# A nanobody against a CRISPR type III-associated protein

A tryptophan on a helix lay at the center of this site on the target, a CRISPR type III-associated protein domain-containing protein. All structures and binding outcomes here were computed, and none was measured.

Target sequence: MSTFDLNIELLSDTLVGSGEGWGATIDSDIVFDKLGLPYIPAKRIKGCLRESAVEVLEMFEQTNIGFVSQKEIDSLFGEVGKAKSGDLSFLNAYLEDYASNKQWIEWLEDKHGSIFSKDTVLNTFTSIRRQTAIDKHGVKKEHSLRTSRVLKKGLKFSEKMETSEEIEIEKIDFLSFAVRNLRHIGTNRNRGFGLVSCSLSGETVPNYKESIAKFQKLVEE

Starting nanobody: EVQLVESGGGLVQPGGSLTLSCAASGFTISTFAMAWYRQAPGKKRELVAGINNDGFILYMDSVKGRFTISRDNAKNSVYLQMNSLRAEDTAVYYCAAIYPTPDGYYEYWGQGTLVTVSS

The two are predicted to dock like this:
Amino acid sequence: MSTFDLNIELLSDTLVGSGEGWGATIDSDIVFDKLGLPYIPAKRIKGCLRESAVEVLEMFEQTNIGFVSQKEIDSLFGEVGKAKSGDLSFLNAYLEDYASNKQWIEWLEDKHGSIFSKDTVLNTFTSIRRQTAIDKHGVKKEHSLRTSRVLKKGLKFSEKMETSEEIEIEKIDFLSFAVRNLRHIGTNRNRGFGLVSCSLSGETVPNYKESIAKFQKLVEE
Amino acid sequence: EVQLVESGGGLVQPGGSLTLSCAASGFTISTFAMAWYRQAPGKKRELVAGINNDGFILYMDSVKGRFTISRDNAKNSVYLQMNSLRAEDTAVYYCAAIYPTPDGYYEYWGQGTLVTVSS
Repeated sequence: MSTFDLNIELLSDTLVGSGEGWGATIDSDIVFDKLGLPYIPAKRIKGCLRESAVEVLEMFEQTNIGFVSQKEIDSLFGEVGKAKSGDLSFLNAYLEDYASNKQWIEWLEDKHGSIFSKDTVLNTFTSIRRQTAIDKHGVKKEHSLRTSRVLKKGLKFSEKMETSEEIEIEKIDFLSFAVRNLRHIGTNRNRGFGLVSCSLSGETVPNYKESIAKFQKLVEE
Repeated sequence: EVQLVESGGGLVQPGGSLTLSCAASGFTISTFAMAWYRQAPGKKRELVAGINNDGFILYMDSVKGRFTISRDNAKNSVYLQMNSLRAEDTAVYYCAAIYPTPDGYYEYWGQGTLVTVSS
């Protein structure tokens, strides 16, 4: 059994939904717990990472490299439309040091509940953005003002991924490539929201520069 | 021995600025949440601002935009920058270190430093 840390840093403000917009409650990649702390649900992480893995496979196929195949993706994530799960299990991604933040917030609620609330926590990690709709020509549409809540850039999340069995180093390399290729979460990706930087870490994870060098040799052959 | 020592208090005119400092000794603040409290004459001590060990920052509403809390773990110190001071900011200001545990809390308190905002 292997354990990996998936690390996610927000490089831009990230839409979490709007009080007026469509999709925020149904398609939100970010959820807030009862204390007002943000997290990324496990199912969204799995879905985003699977999509990234397919993109990496397509890039390898364009270079005629047989380094990985759909079998590796299906082994890790499970087959689409099948009940059998893949070798990876996913947890929610919480803020770094979530446990200490939770203890601090619970202390504040206990000692200062008359002036401290969930809204205080929400407002610490988010801001309100006002945007106008823009048509396909880049022109502002009149009377289209929208209000959106965004997570502030610079926030860092992590989650543990586990395997039921030991996985081969080649699959770990592929997973690391797929993690590094994951560049967006959230809605309105076309407007520059939701940009992320992701990495995989853990005792069994190869150095990424070495993995890149190994891939480069395969391309040259 | 654990100590928190505040400094930087004094008399200032409305609209003025002060910087409070809190130096810790006998322990390392890096794992503590740090806070500034104040107590005006005849009033209960109230939370002004807090900062946990990961940089999560909280302000009471009346000081948002005017006060800034910060910490410098290398100097084992925490600071409160107070701008646009008002008469209602007059109080004794206390530094506190808070370490929540599953069984309760450890709290360490300074002796306080007086801030008077007056014409």

Numbering is sequential along each chain and follows no antibody scheme. The central tryptophan, target Trp104, touched all three of the nanobody's binding loops, CDR1 to CDR3. Each step began from the best design so far, and its edits were carried forward only if predicted binding improved.

## Step 1: Leu58Lys and Tyr105Arg

Binder Leu58 in CDR2, which lay against target Leu108, Phe116 and Thr120, became lysine. Tyr105 in CDR3, against target Trp107 and Lys111, became arginine. The predicted outcome for target engagement was a loss. No reliable pose emerged. Charges may have suited these largely nonpolar contacts poorly, though neither edit was isolated.

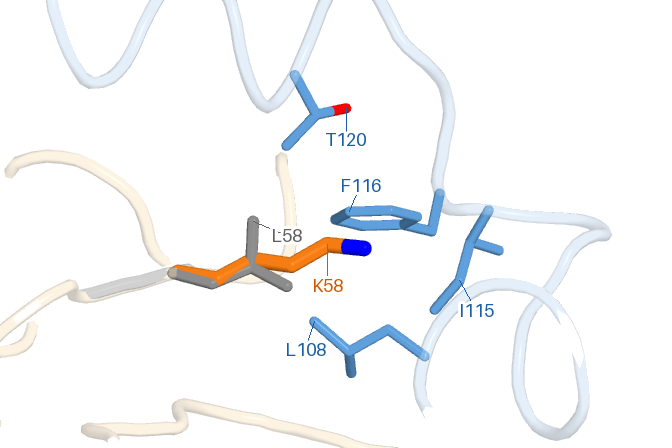
Leu58Lys laid onto the earlier pose near target Leu108, Phe116 and Thr120, with the old side chain gray, the new one orange and target residues blue. These views use one predicted model apiece and draw its polar contacts as dashes; the text follows the consensus of the predictions, so the two can differ.

## Step 2: Pro100Asp

Pro100 in CDR3, which rested on target Gln103, became aspartate. With this edit installed, the nanobody was predicted to be an inferior binder. Its placement was uncertain, but a carboxylate may have been costly near the target's tryptophans.

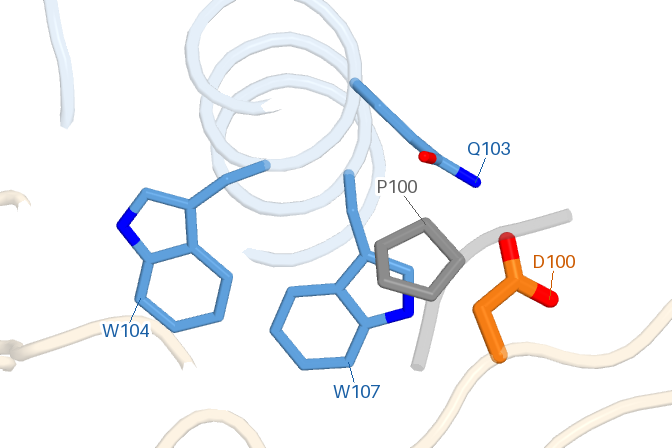
Pro100Asp with target Gln103, Trp104 and Trp107.

## Step 3: Ala33Thr and Asn52Thr

Threonine replaced Ala33 in CDR1 and Asn52 in CDR2. Both had touched target Trp104, and Asn52 had also hydrogen-bonded to target Asn101. Following these edits, the nanobody was expected to bind less tightly. It found no dependable pose, and the pair alone could not show which edit was responsible.

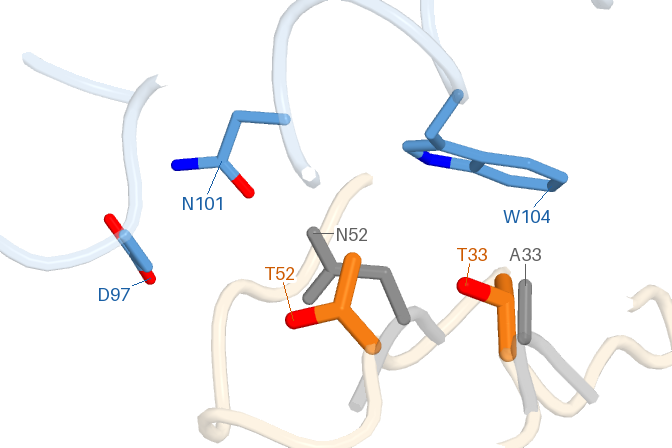
Ala33Thr and Asn52Thr with target Asn101 and Trp104.

## Step 4: Phe56Tyr

Phe56 in CDR2, nestled among target Trp104, Ile105, Thr124 and Phe125, became tyrosine. The variant's modelled binding underperformed the best design so far. Its geometry was unresolved, but the added hydroxyl may have been hard to accommodate in this mostly hydrophobic pocket.

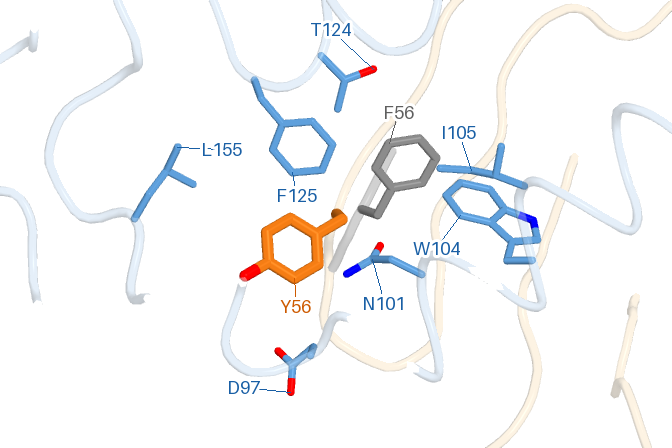
Phe56Tyr with target Trp104, Ile105, Thr124 and Phe125.

## Step 5: Gly50Asp

Gly50 in CDR2, which only grazed target Trp104, became aspartate. The edit compromised predicted affinity. No trustworthy pose was obtained, although stripping water from a charge beside nonpolar side chains would plausibly carry a penalty.

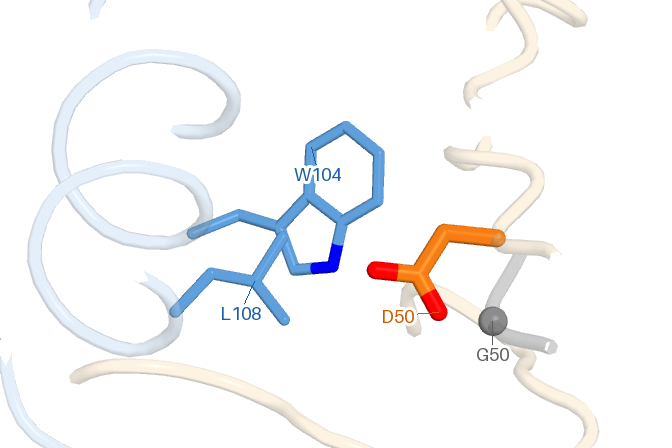
Gly50Asp with target Trp104 and Leu108.

## Step 6: Asp54Arg

Arginine replaced Asp54 in CDR2, which had hydrogen-bonded to target Ser100 while pressing against the like charge of target Asp97. The model suggested that affinity was higher than before, and the edit was carried forward. Arg54 gave up the hydrogen bond and formed a salt bridge with Asp97. Relief of repulsion, the new attraction, or both probably explained the gain.

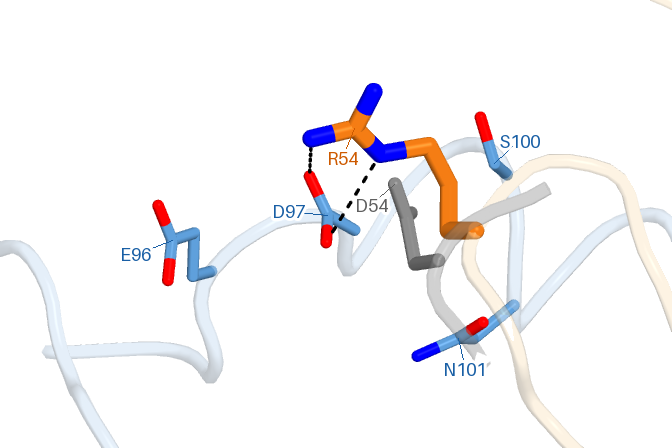
Asp54Arg with target Glu96, Asp97 and Ser100.

## Step 7: Asn52Thr and Asn53Thr

Two CDR2 asparagines became threonine: Asn52, the partner of target Asn101 and Trp104, and Asn53, which brushed target Ser100. The computed result for engagement was a loss. The pose shifted, with Thr52 retaining only Trp104 and Thr53 making no lasting contact. Binder Phe56 also left target Asn101, and binder Tyr105 lost a hydrogen bond to target Lys111. The missing hydrogen bonds may have contributed.

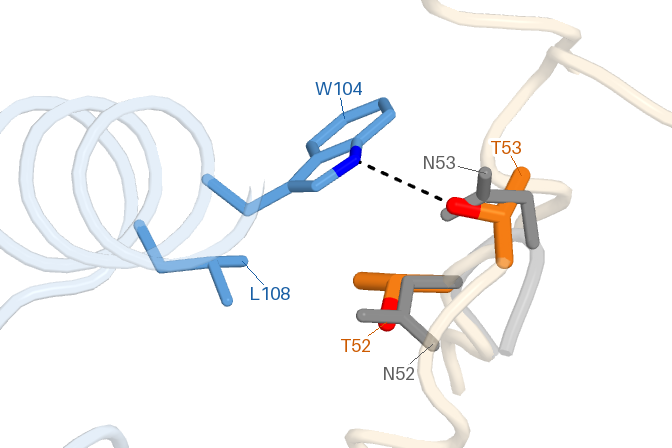
Asn52Thr and Asn53Thr near target Trp104 and Leu108, with the old binder laid onto the new pose.

## Step 8: Gly50Gln

Binder Gly50, at the fringe of target Trp104, became glutamine. With this edit in place, the model anticipated a poorer binder. Gln50 only skimmed target Trp107 and Leu108. Despite new contacts elsewhere, binder Asn52 lost its bond to target Asn101, and binder Leu58 left target Leu108 and Thr120. The polar side chain apparently disturbed its neighbors while adding little packing itself.

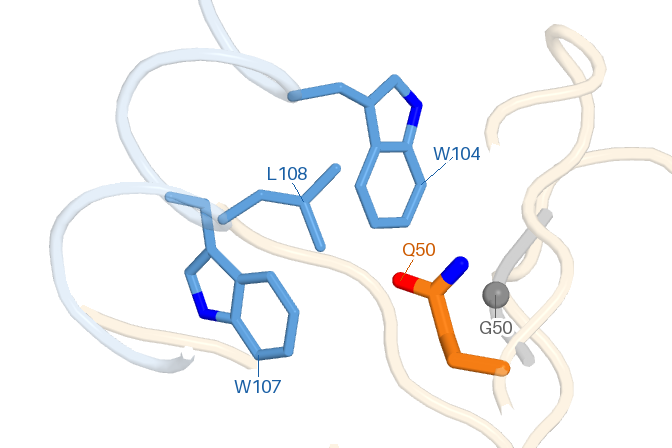
Gly50Gln with target Trp104, Trp107 and Leu108.

## Step 9: Asn52Thr

Binder Asn52, which bonded to target Asn101 and leaned on Trp104, became threonine on its own. After this edit, the nanobody was predicted to bind far less tightly. It could not be placed reliably. The shorter, branched threonine probably could not reproduce the amide's hydrogen bond, though the contacts did not explain why the earlier paired edits cost less.

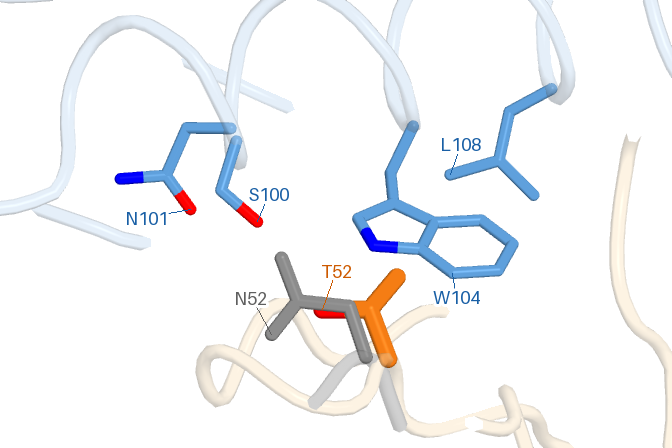
Asn52Thr with target Ser100, Asn101 and Trp104.

## Step 10: Leu58Lys and Pro100Val

Binder Leu58, against target Leu108, Phe116 and Thr120, became lysine. Binder Pro100, which now touched target Gln103 and Trp107 and made a backbone hydrogen bond to the former, became valine. Predicted binding fell far short of the best design so far, and no clear pose emerged. Both Lys58 variants had fared poorly, suggesting a penalty for buried charge, but valine's share remained unknown.

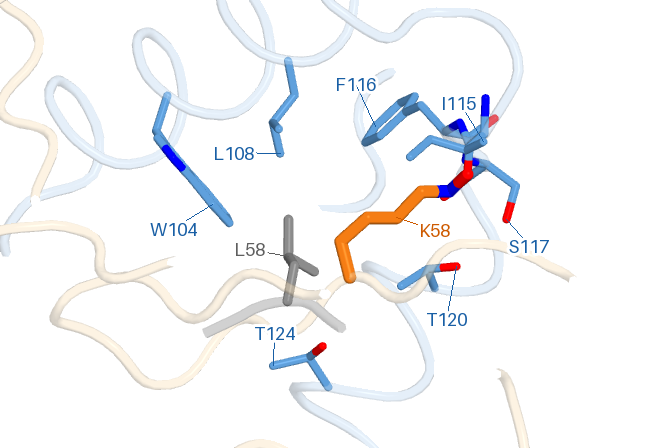
Leu58Lys with target Leu108, Phe116 and Thr120.

## Step 11: Gly50Phe and Pro102Thr

Binder Gly50 became phenylalanine, and Pro102 in CDR3 became threonine. They had scarcely reached target Trp104 and Gln103, respectively. Together, the edits roughly conserved computed affinity. In a shifted pose, Phe50 met target Trp104, Trp107 and Leu108, while Thr102 had no stable partner. Other contacts formed, but binder Asn52 lost target Asn101, and binder Phe56 lost target Trp104 and Thr124. Gains and losses seemingly cancelled.

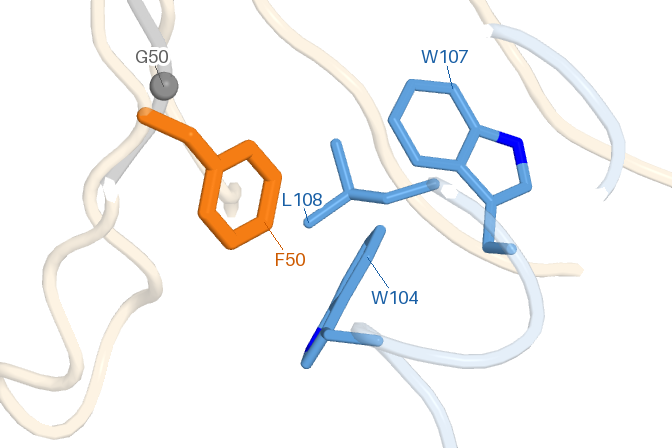
Gly50Phe with target Trp104, Trp107 and Leu108.

## Step 12: Pro102Ser

Binder Pro102, in glancing contact with target Gln103, became serine. The model left affinity about where it was. Ser102 made no persistent contact, so this position probably contributed little.

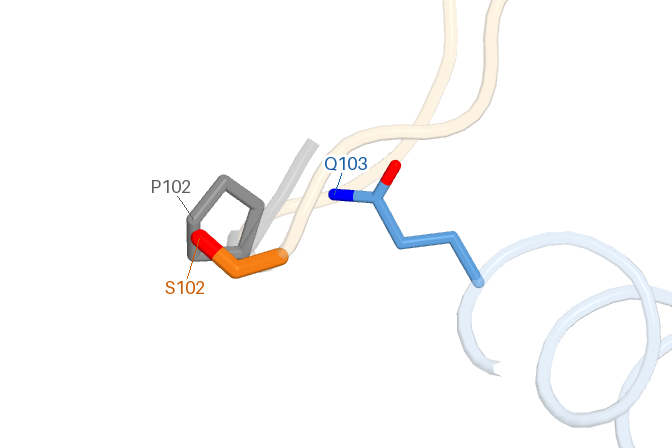
Pro102Ser with target Gln103.

## Step 13: Pro100Phe

Phenylalanine replaced binder Pro100, which had rested on target Gln103 and Trp107. The predicted outcome for engagement was an improvement, and the edit was kept. Phe100 lost the backbone bond to Gln103 but touched both residues and reached target Trp104. Nearby packing adjusted, with binder Ile98 also meeting Trp104. The broad ring likely covered the two tryptophans better than proline had.

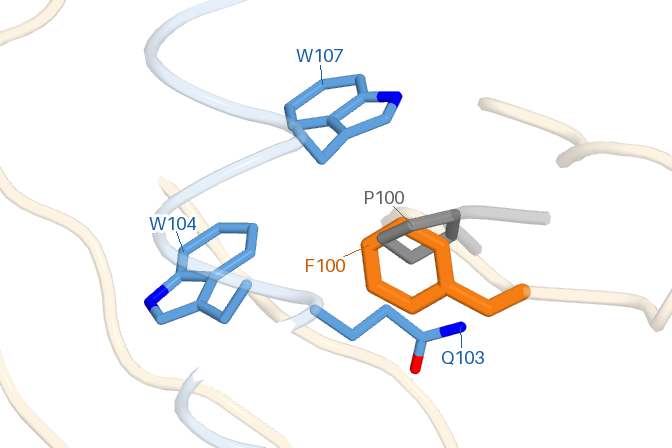
Pro100Phe with target Gln103, Trp104 and Trp107.

## Step 14: Arg54Ala and Leu58Val

Binder Arg54, salt-bridged to target Asp97, became alanine. Binder Leu58, by now against target Phe116 and Val121, became valine. With both installed, the nanobody was predicted to be a superior binder, and both were carried forward.

Ala54 still touched Asp97, while Val58 met target Leu108 and Phe116. Amid some repacking, binder Asn53 gained a hydrogen bond to target Ser100, as did the backbone of binder Phe56 to target Trp104. Neither edit could take sole credit, but the salt bridge appeared dispensable.

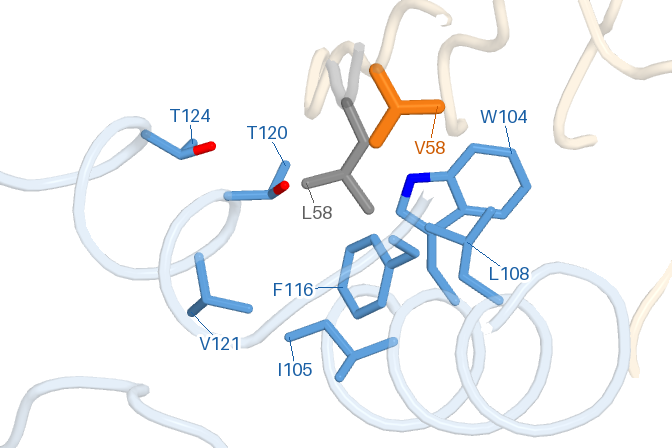
Leu58Val with target Leu108, Phe116 and Val121.

## Step 15: Ile51Gln

Ile51 in CDR2, in marginal contact with target Trp104, became glutamine. Following this edit, the nanobody was expected to bind about as tightly as the best design so far. Gln51 remained equally peripheral, which probably explained the tolerance.

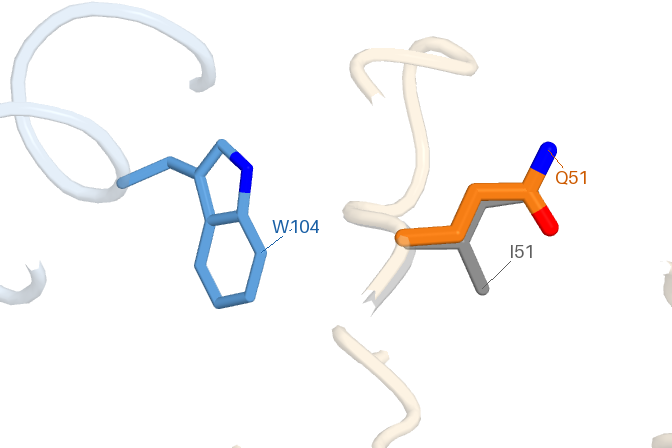
Ile51Gln with target Trp104.

## Step 16: Phe56His

Binder Phe56, surrounded by target Trp104, Ile105, Val121, Thr124 and Phe125, became histidine. The variant's modelled binding trailed the best design so far. His56 hydrogen-bonded to target Trp104 and Thr120 and reached Phe116, but lost Ile105 and Phe125. Binder Val58 also parted from target Phe116. Polar bonds apparently did not repay the lost hydrophobic packing.

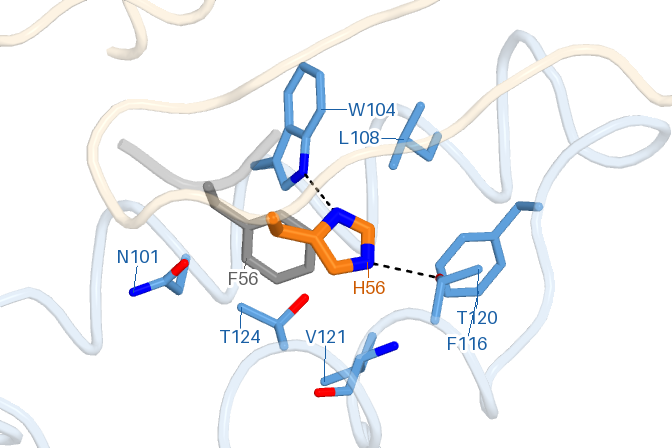
Phe56His with target Trp104, Phe116, Thr120 and Thr124.

## Step 17: Tyr105Trp

Binder Tyr105, which lay against target Trp107 and Lys111 and hydrogen-bonded to the lysine, became tryptophan. The edit largely conserved predicted affinity. Trp105 kept both packing partners without the hydrogen bond, suggesting that an aromatic face was sufficient.

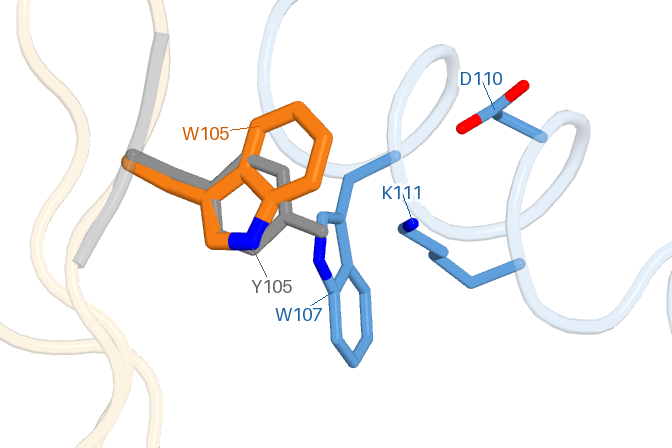
Tyr105Trp with target Trp107, Asp110 and Lys111.

## Step 18: Phe100Trp

Binder Phe100, spanning target Gln103, Trp104 and Trp107, became tryptophan. The model suggested that affinity stayed about where it was. Trp100 touched the same residues, and binder Phe56 added target Thr120. Phenylalanine probably already covered the useful surface.

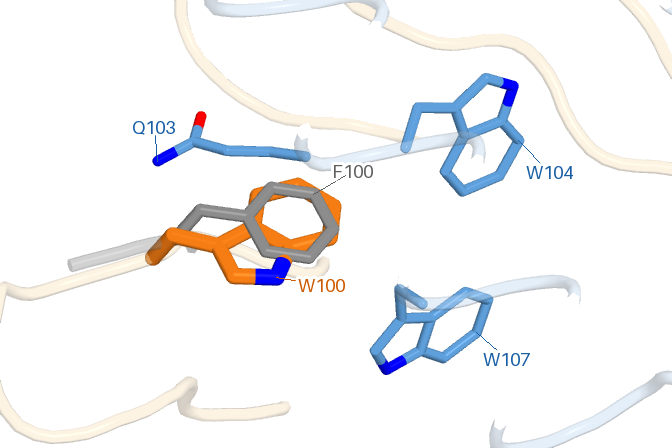
Phe100Trp with target Gln103, Trp104 and Trp107.

## The design with Asp54Ala, Leu58Val and Pro100Phe

The best design overall came from step 14. Its predicted binding was far better than that of the starting nanobody, and confidence in its modelled interface was moderate.

Final sequence: EVQLVESGGGLVQPGGSLTLSCAASGFTISTFAMAWYRQAPGKKRELVAGINNAGFIVYMDSVKGRFTISRDNAKNSVYLQMNSLRAEDTAVYYCAAIYFTPDGYYEYWGQGTLVTVSS

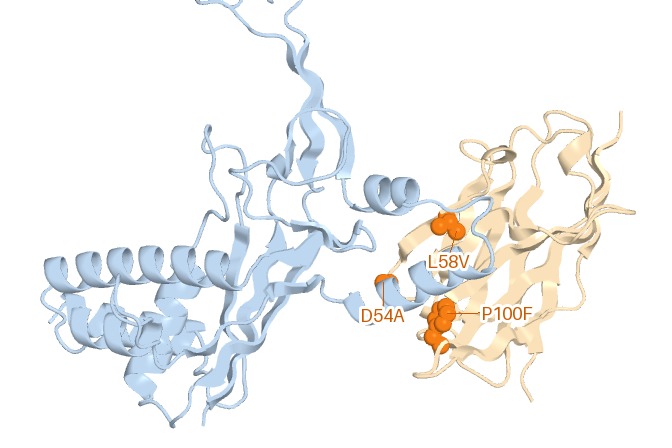
The final complex, with the target pale blue, the binder pale orange and side chains that differ from the start as orange spheres.

## What this target wanted from a binder

The predictions favored hydrophobic packing around target Trp104. At binder position 56, phenylalanine reached target Ile105 and Phe125 and outperformed the more polar tyrosine and histidine. Binder position 100 did best with a large aromatic ring across target Trp104 and Trp107, while either tyrosine or tryptophan served at binder position 105. An aliphatic residue at binder position 58 suited target Leu108 and Phe116.

Among polar contacts, the predictions favored keeping binder Asn52 for its bond to target Asn101. Binder position 54, facing target Asp97, did better without a negative charge, whether as arginine or as alanine alongside Val58. Framework residues Tyr37 and Leu47 held target His112 but were never varied, and binder positions 51 and 102 tolerated the polar replacements tried.

The choices to avoid, on these predictions, were threonine at binder position 52, aspartate at 54 or 100, aspartate or glutamine at 50, polar rings at 56, and probably lysine at 58.